# Fitting an antibody to a phage head-tail adaptor

A methionine on a beta strand marked this site on the phage head-tail adaptor from Sphingomonas. In the starting antibody Fv, the third CDR loops of both chains converged on it, while the heavy chain also reached a nearby loop bearing aspartates and a leucine.

Target sequence: MSRPGELSGRLRERIAILRRDEARDALGGADGGWHPMGDAWAAIEPAGTGAPVAGEAIRARPRWRMTVRAGAGLMPGDRIRWRGAVLRVRQATADPRLPDRILAEAEEEP

Starting Fv: VH: EVKLQESGGGLVQPGGSLKLSCATSGFTFSKYDMYWVRQTPEKRLEWVAYINPSGNFTYYPDTVKGRFTISRDNAKNTLYLQMSRLKSEDTAMYYCARFVPRMGALYWGQGTTVTVSS VL: DIVLTQSPSSLSASLGDTITITCHASQNSVYVYSWYQQKPGNIPKLLIYKASNLATGVPSRFSGSGSGTGFTLTISSLQPEDIATYYCQQYNNSRVTFGGGTKLEIK

Every structure and every effect on binding described here came from a computer model's assessment of the interface, not from measurement. H: and L: mark the antibody's heavy and light chains, target residues carry no prefix, and numbering runs sequentially along each chain. Each candidate was built on the current lead, initially the starting Fv.

## H:Y32M + H:R98L + L:K50Y

H:Y32 in CDR-H1 hydrogen-bonded to D21 and touched A23, H:R98 in CDR-H3 paired with D25 and leaned on L27, and L:K50 in CDR-L2 hydrogen-bonded to H35. Replacing all three sharply reduced predicted binding.

No reliable pose emerged. Removing several polar links together may have been too much, but no single substitution could be blamed.

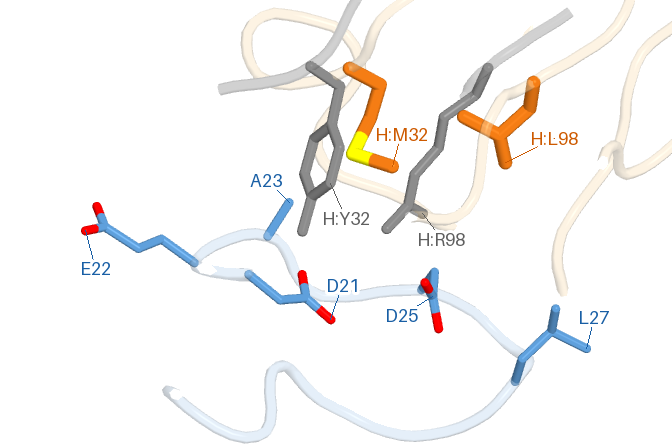
H:Y32M and H:R98L near D21, A23, D25 and L27, with old side chains gray, new ones orange and target residues blue. Throughout, dashed lines are the polar contacts of just the one model drawn; a bond that most other predictions lack is treated as absent in the text.

## H:F57M + H:Y107W

H:F57 in CDR-H2 rested against A94 and I102, and H:Y107 in CDR-H3 against L27. This candidate was expected to be a weaker binder.

Methionine kept only I102. Tryptophan reached A26 as well as L27, but H:V2 lost L27 and H:F27 lost D25, suggesting that the larger ring crowded its neighbors.

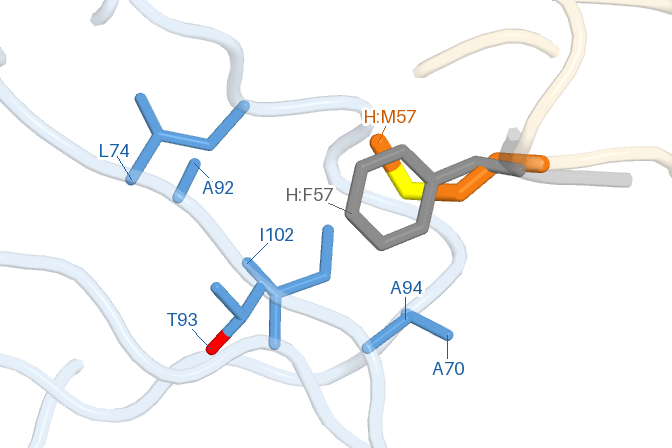
H:F57M beside A70, A94 and I102.

## H:Y32H + H:Y107V

Two tyrosines changed here, H:Y32 at D21 and A23, and H:Y107 at L27. Predicted binding was essentially unchanged, and the current lead stayed.

Histidine touched A23 without bonding to D21, and valine only grazed L27. H:V2 and H:P101 also slipped away from L27 and D21, respectively. Apparently neither tyrosine was indispensable.

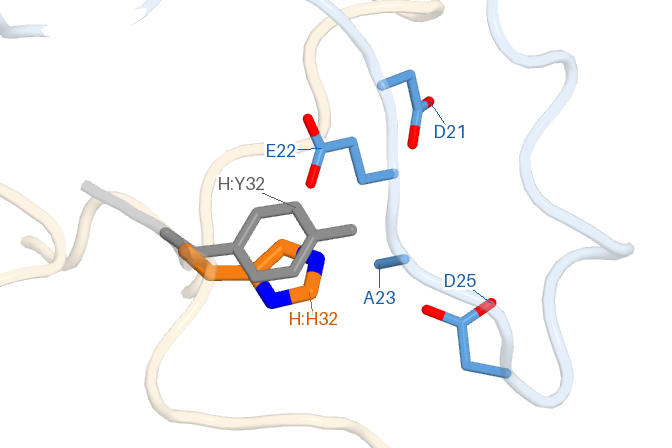
H:Y32H with D21, A23 and D25.

## H:R98T + H:R102S

H:R98 formed a salt bridge with D25, while H:R102, also in CDR-H3, lay against D21 and H35 and bonded to the L27 backbone. Exchanging both arginines left predicted binding about the same, and the pair was not kept.

Threonine hardly reached L27, but serine hydrogen-bonded to D21 and the G29 backbone and still touched H35. H:T28 gained hydrogen bonds to D25 as H:Y32 lost its contacts. The new bonds plausibly offset the losses.

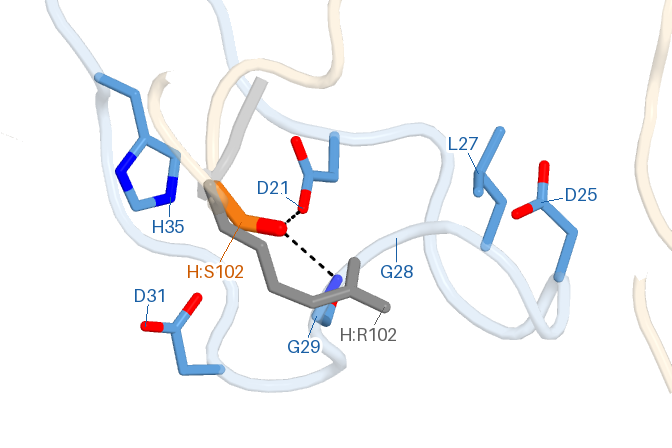
H:R102S among D21, L27, G29 and H35.

## H:F99D + L:N93H

H:F99 in CDR-H3 pressed against M37, the strand methionine. L:N93 in CDR-L3 bonded to the backbones of M37 and D39 and touched G38 and A72. The result was expected to be a much weaker binder.

The antibody could not be placed with confidence. A carboxylate beside the nonpolar M37 side chain was a likely liability, though the histidine may have contributed.

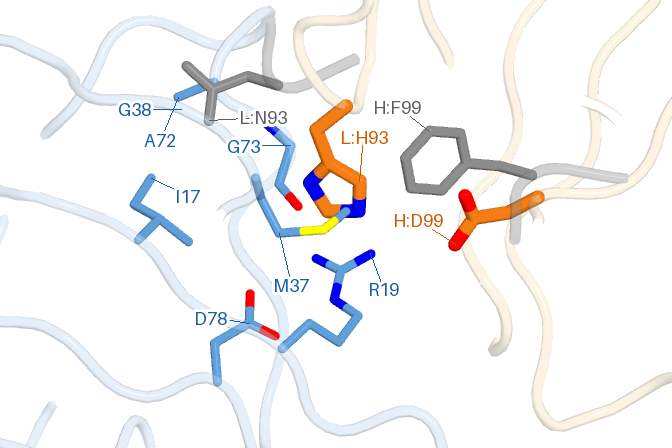
L:N93H and H:F99D laid onto the earlier design's pose, near M37, G38 and A72.

## H:P101N + H:R102L + L:N92R

In CDR-H3, H:P101 touched D21, and H:R102 contacted D21, H35 and the L27 backbone. L:N92 in CDR-L3 only brushed M37, G38 and D39. Predicted binding was greatly reduced.

With no dependable pose, the contacts offered no explanation. H:R102 had already proved replaceable by serine, so losing that arginine was probably not the whole cause.

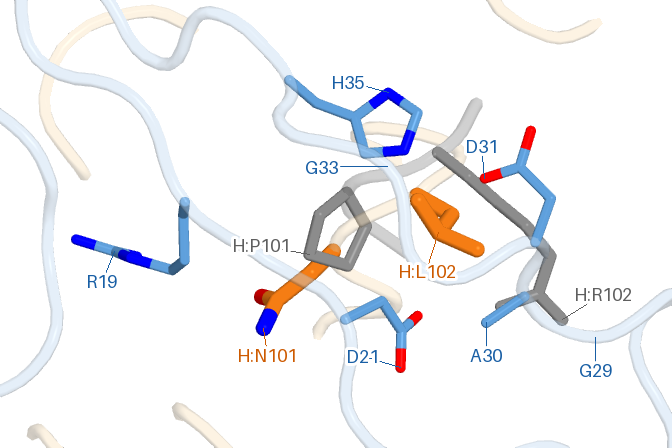
H:R102L and H:P101N near R19, D21 and H35.

## H:D33E + H:P101I

H:D33 in CDR-H1 made a salt bridge with R19, and H:P101 touched only D21. With these substitutions predicted binding improved, and the candidate became the current lead.

Glutamate preserved the bridge and also reached M75, while isoleucine spread across R19, D21 and H35. Even charged side chains offer carbon surfaces to pack against, so a fuller fit may explain the gain, although the two effects were not separated.

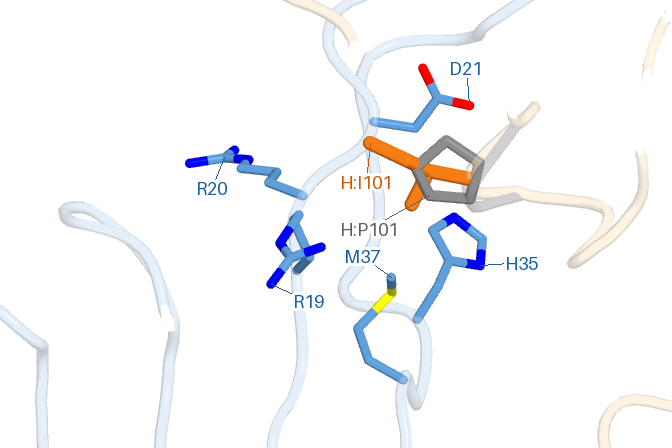
H:P101I beside R19, D21 and H35.

## H:Y59K + H:F99I

H:Y59 in CDR-H2 lay over G71, and H:F99 against M37. Replacing the two rings reduced predicted binding.

Neither new side chain held a steady target contact, and H:Y32 and H:F57 lost A23 and I102, respectively. Isoleucine was perhaps too short to reach M37, and flexible lysine a poor substitute for a flat ring over glycine.

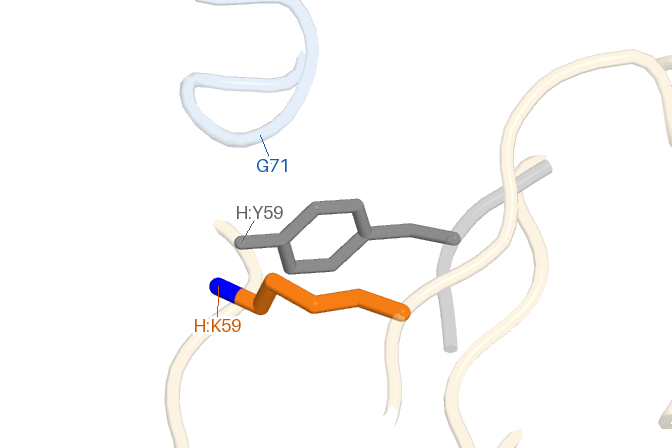
H:Y59K next to G71.

## H:P53Y + H:I101K + L:K50S

H:P53 in CDR-H2 touched M75, H:I101 covered R19, D21 and H35, and L:K50 bonded to H35. This combination was expected to be a far weaker binder.

It yielded no trustworthy pose. Repulsion between the new lysine and R19, a bulky tyrosine at M75 and loss of the H35 bond were all possible causes.

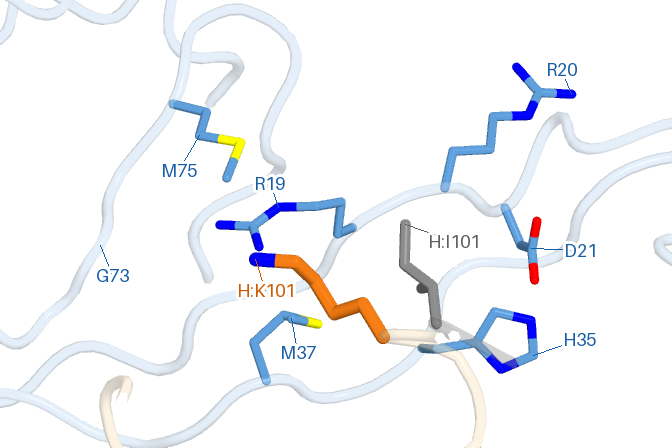
H:I101K laid onto the earlier design's pose, near R19, D21 and H35.

## L:N93L + L:S94V

These CDR-L3 neighbors made backbone-to-backbone hydrogen bonds, L:N93 with M37 and L:S94 with G71. Their side chains bonded to the backbones of D39 and G71, respectively. The candidate was expected to be a stronger binder, and both substitutions joined the current lead.

The side-chain bonds disappeared, but the main-chain pairing survived. Leucine sat against G38 and A72, as asparagine had, and valine against G71. Such small target residues allow a close approach, which probably suited nonpolar side chains that shed water easily.

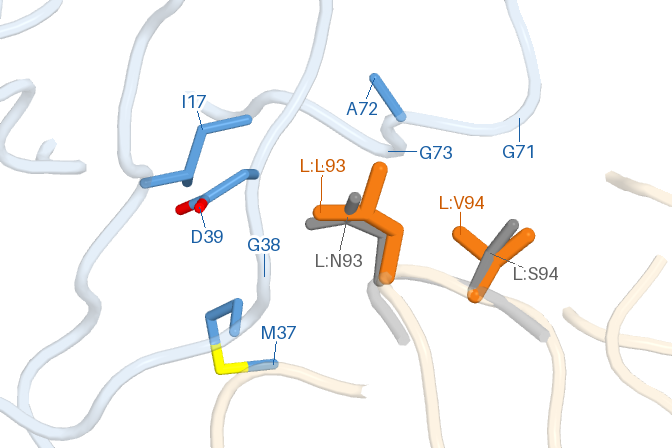
L:N93L and L:S94V with M37, G38, G71 and A72.

## H:Y32R + H:F57L + L:A55H

In the current lead, H:Y32 touched A23 and bonded to its backbone, H:F57 sat on A70 and I102, and L:A55 in CDR-L2 had no lasting target contact. Predicted binding improved, and all three substitutions were carried forward.

Arginine formed a salt bridge with D21 while still touching A23. Leucine kept both of the phenylalanine's partners, and histidine made no steady contact. The new charge pair was the most visible explanation, but it was never tested alone.

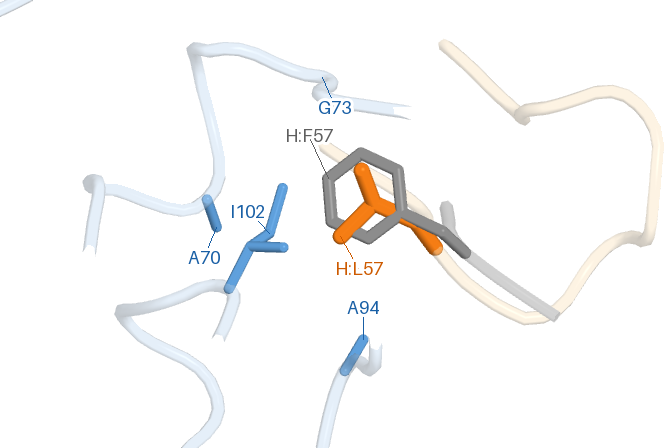
H:F57L beside A70, A94 and I102.

## H:L57R + L:L93Y

H:L57 lay against A70 and I102, while L:L93 covered G38 and A72 and paired with the M37 backbone. A large reduction in predicted binding followed their replacement.

Arginine instead bonded to the backbones of L74 and A92. Tyrosine kept the main-chain pairing but turned toward R19, M37 and G73, hydrogen-bonding to R19, and H:P53 lost M75. The new contacts apparently could not repay the loss of the leucines' packing.

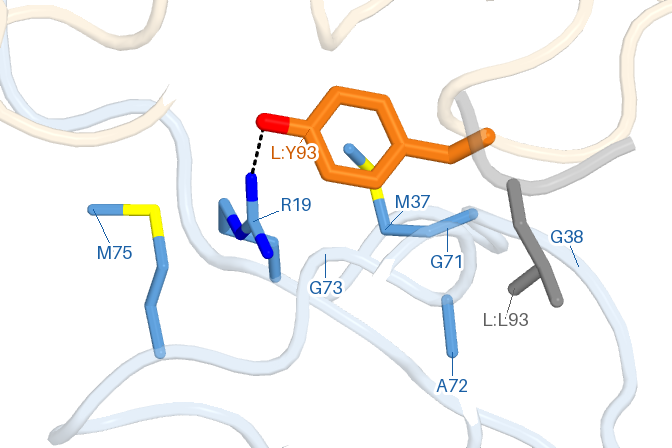
L:L93Y among R19, M37, G38, A72 and G73.

## H:F99G + H:Y107K

H:F99 contacted M37, and H:Y107 contacted L27. With glycine and lysine in their places, the antibody was expected to be a weaker binder.

Both contacts vanished, H:V2 and H:R98 also lost L27, and H:F27 lost D25. Since valine had been tolerated at H:107, the missing phenylalanine or the added charge seemed a likelier cause than the missing tyrosine.

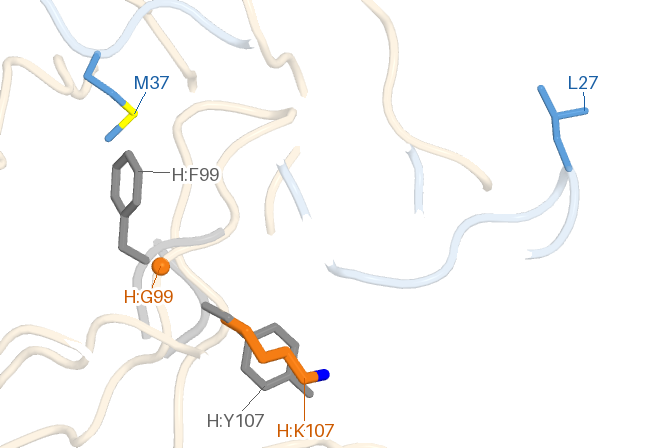
H:Y107K and H:F99G with L27 and M37.

## H:R98E + H:R102E + L:Y31E

H:R98 paired with D25, H:R102 contacted H35 and the L27 backbone, and L:Y31 in CDR-L1 now only skimmed P36. The three glutamates severely reduced predicted binding.

No convincing pose was found. Neutral replacements for both arginines had been tolerated earlier, so repulsion from the loop carrying D21, D25 and D31 was a reasonable inference.

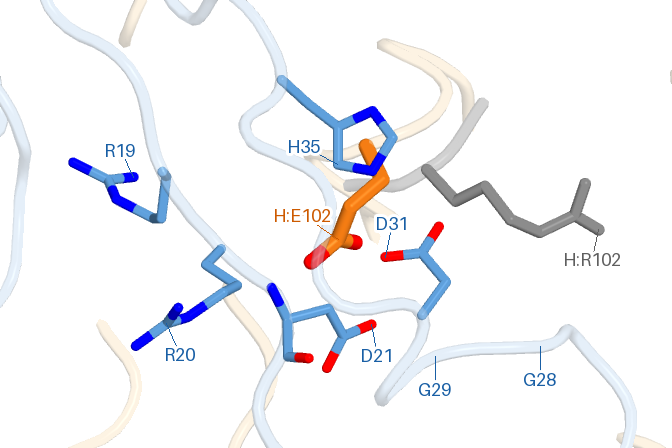
H:R102E laid onto the earlier design's pose, near D21, D31 and H35.

## L:Y91I + L:V94N

L:Y91 in CDR-L3 touched M37 and hydrogen-bonded to the P36 backbone, while L:V94 sat on G71 and paired with its backbone. Predicted binding was reduced.

Isoleucine lost both of the tyrosine's contacts, and H:Y59 lost A70. Asparagine retained the G71 contacts and added a hydrogen bond, which pointed to L:Y91I as the more probable cause.

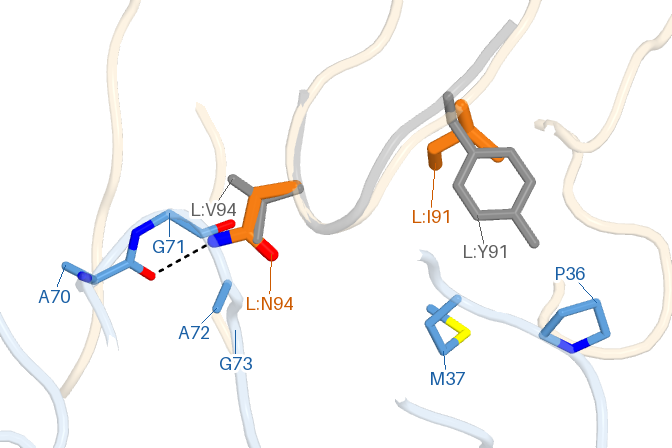
L:V94N and L:Y91I near P36, M37 and G71.

## The resulting design

The best design combined H:Y32R + H:D33E + H:F57L + H:P101I + L:A55H + L:N93L + L:S94V, and it was expected to be a much stronger binder than the starting Fv.

Final Fv: VH: EVKLQESGGGLVQPGGSLKLSCATSGFTFSKREMYWVRQTPEKRLEWVAYINPSGNLTYYPDTVKGRFTISRDNAKNTLYLQMSRLKSEDTAMYYCARFVIRMGALYWGQGTTVTVSS VL: DIVLTQSPSSLSASLGDTITITCHASQNSVYVYSWYQQKPGNIPKLLIYKASNLHTGVPSRFSGSGSGTGFTLTISSLQPEDIATYYCQQYNLVRVTFGGGTKLEIK

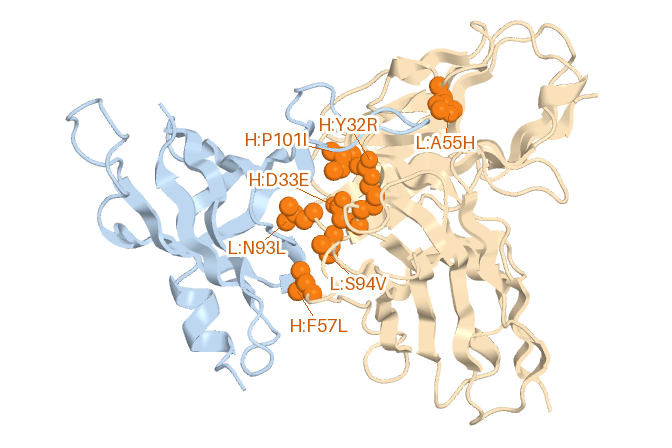
The whole final complex, with the target pale blue, the antibody pale orange and side chains that differ from the start as orange spheres.

## What this target wants from a binder

The predictions favored aromatic rings at H:99 and L:91 around M37, and every candidate that removed either fared worse. Beside them, they favored aliphatic residues at L:93 and L:94, with main-chain bonds to M37 and G71 intact. Leucine at H:57 and tyrosine at H:59 covered the patch formed by A70, G71 and I102.

On the charged side, the preferred arrangement put an acid at H:33 against R19, arginine at H:32 against D21, and isoleucine at H:101 across R19, D21 and H35, with L:K50 bonding to H35. H:98, H:102 and H:107 were more forgiving and accepted some smaller, neutral residues.

The predictions disfavored acids facing the aspartate-rich loop or M37, positive charges on nonpolar patches, and extra bulk at L:93 or H:107. Because substitutions always came in groups, these position-by-position preferences remain inferences.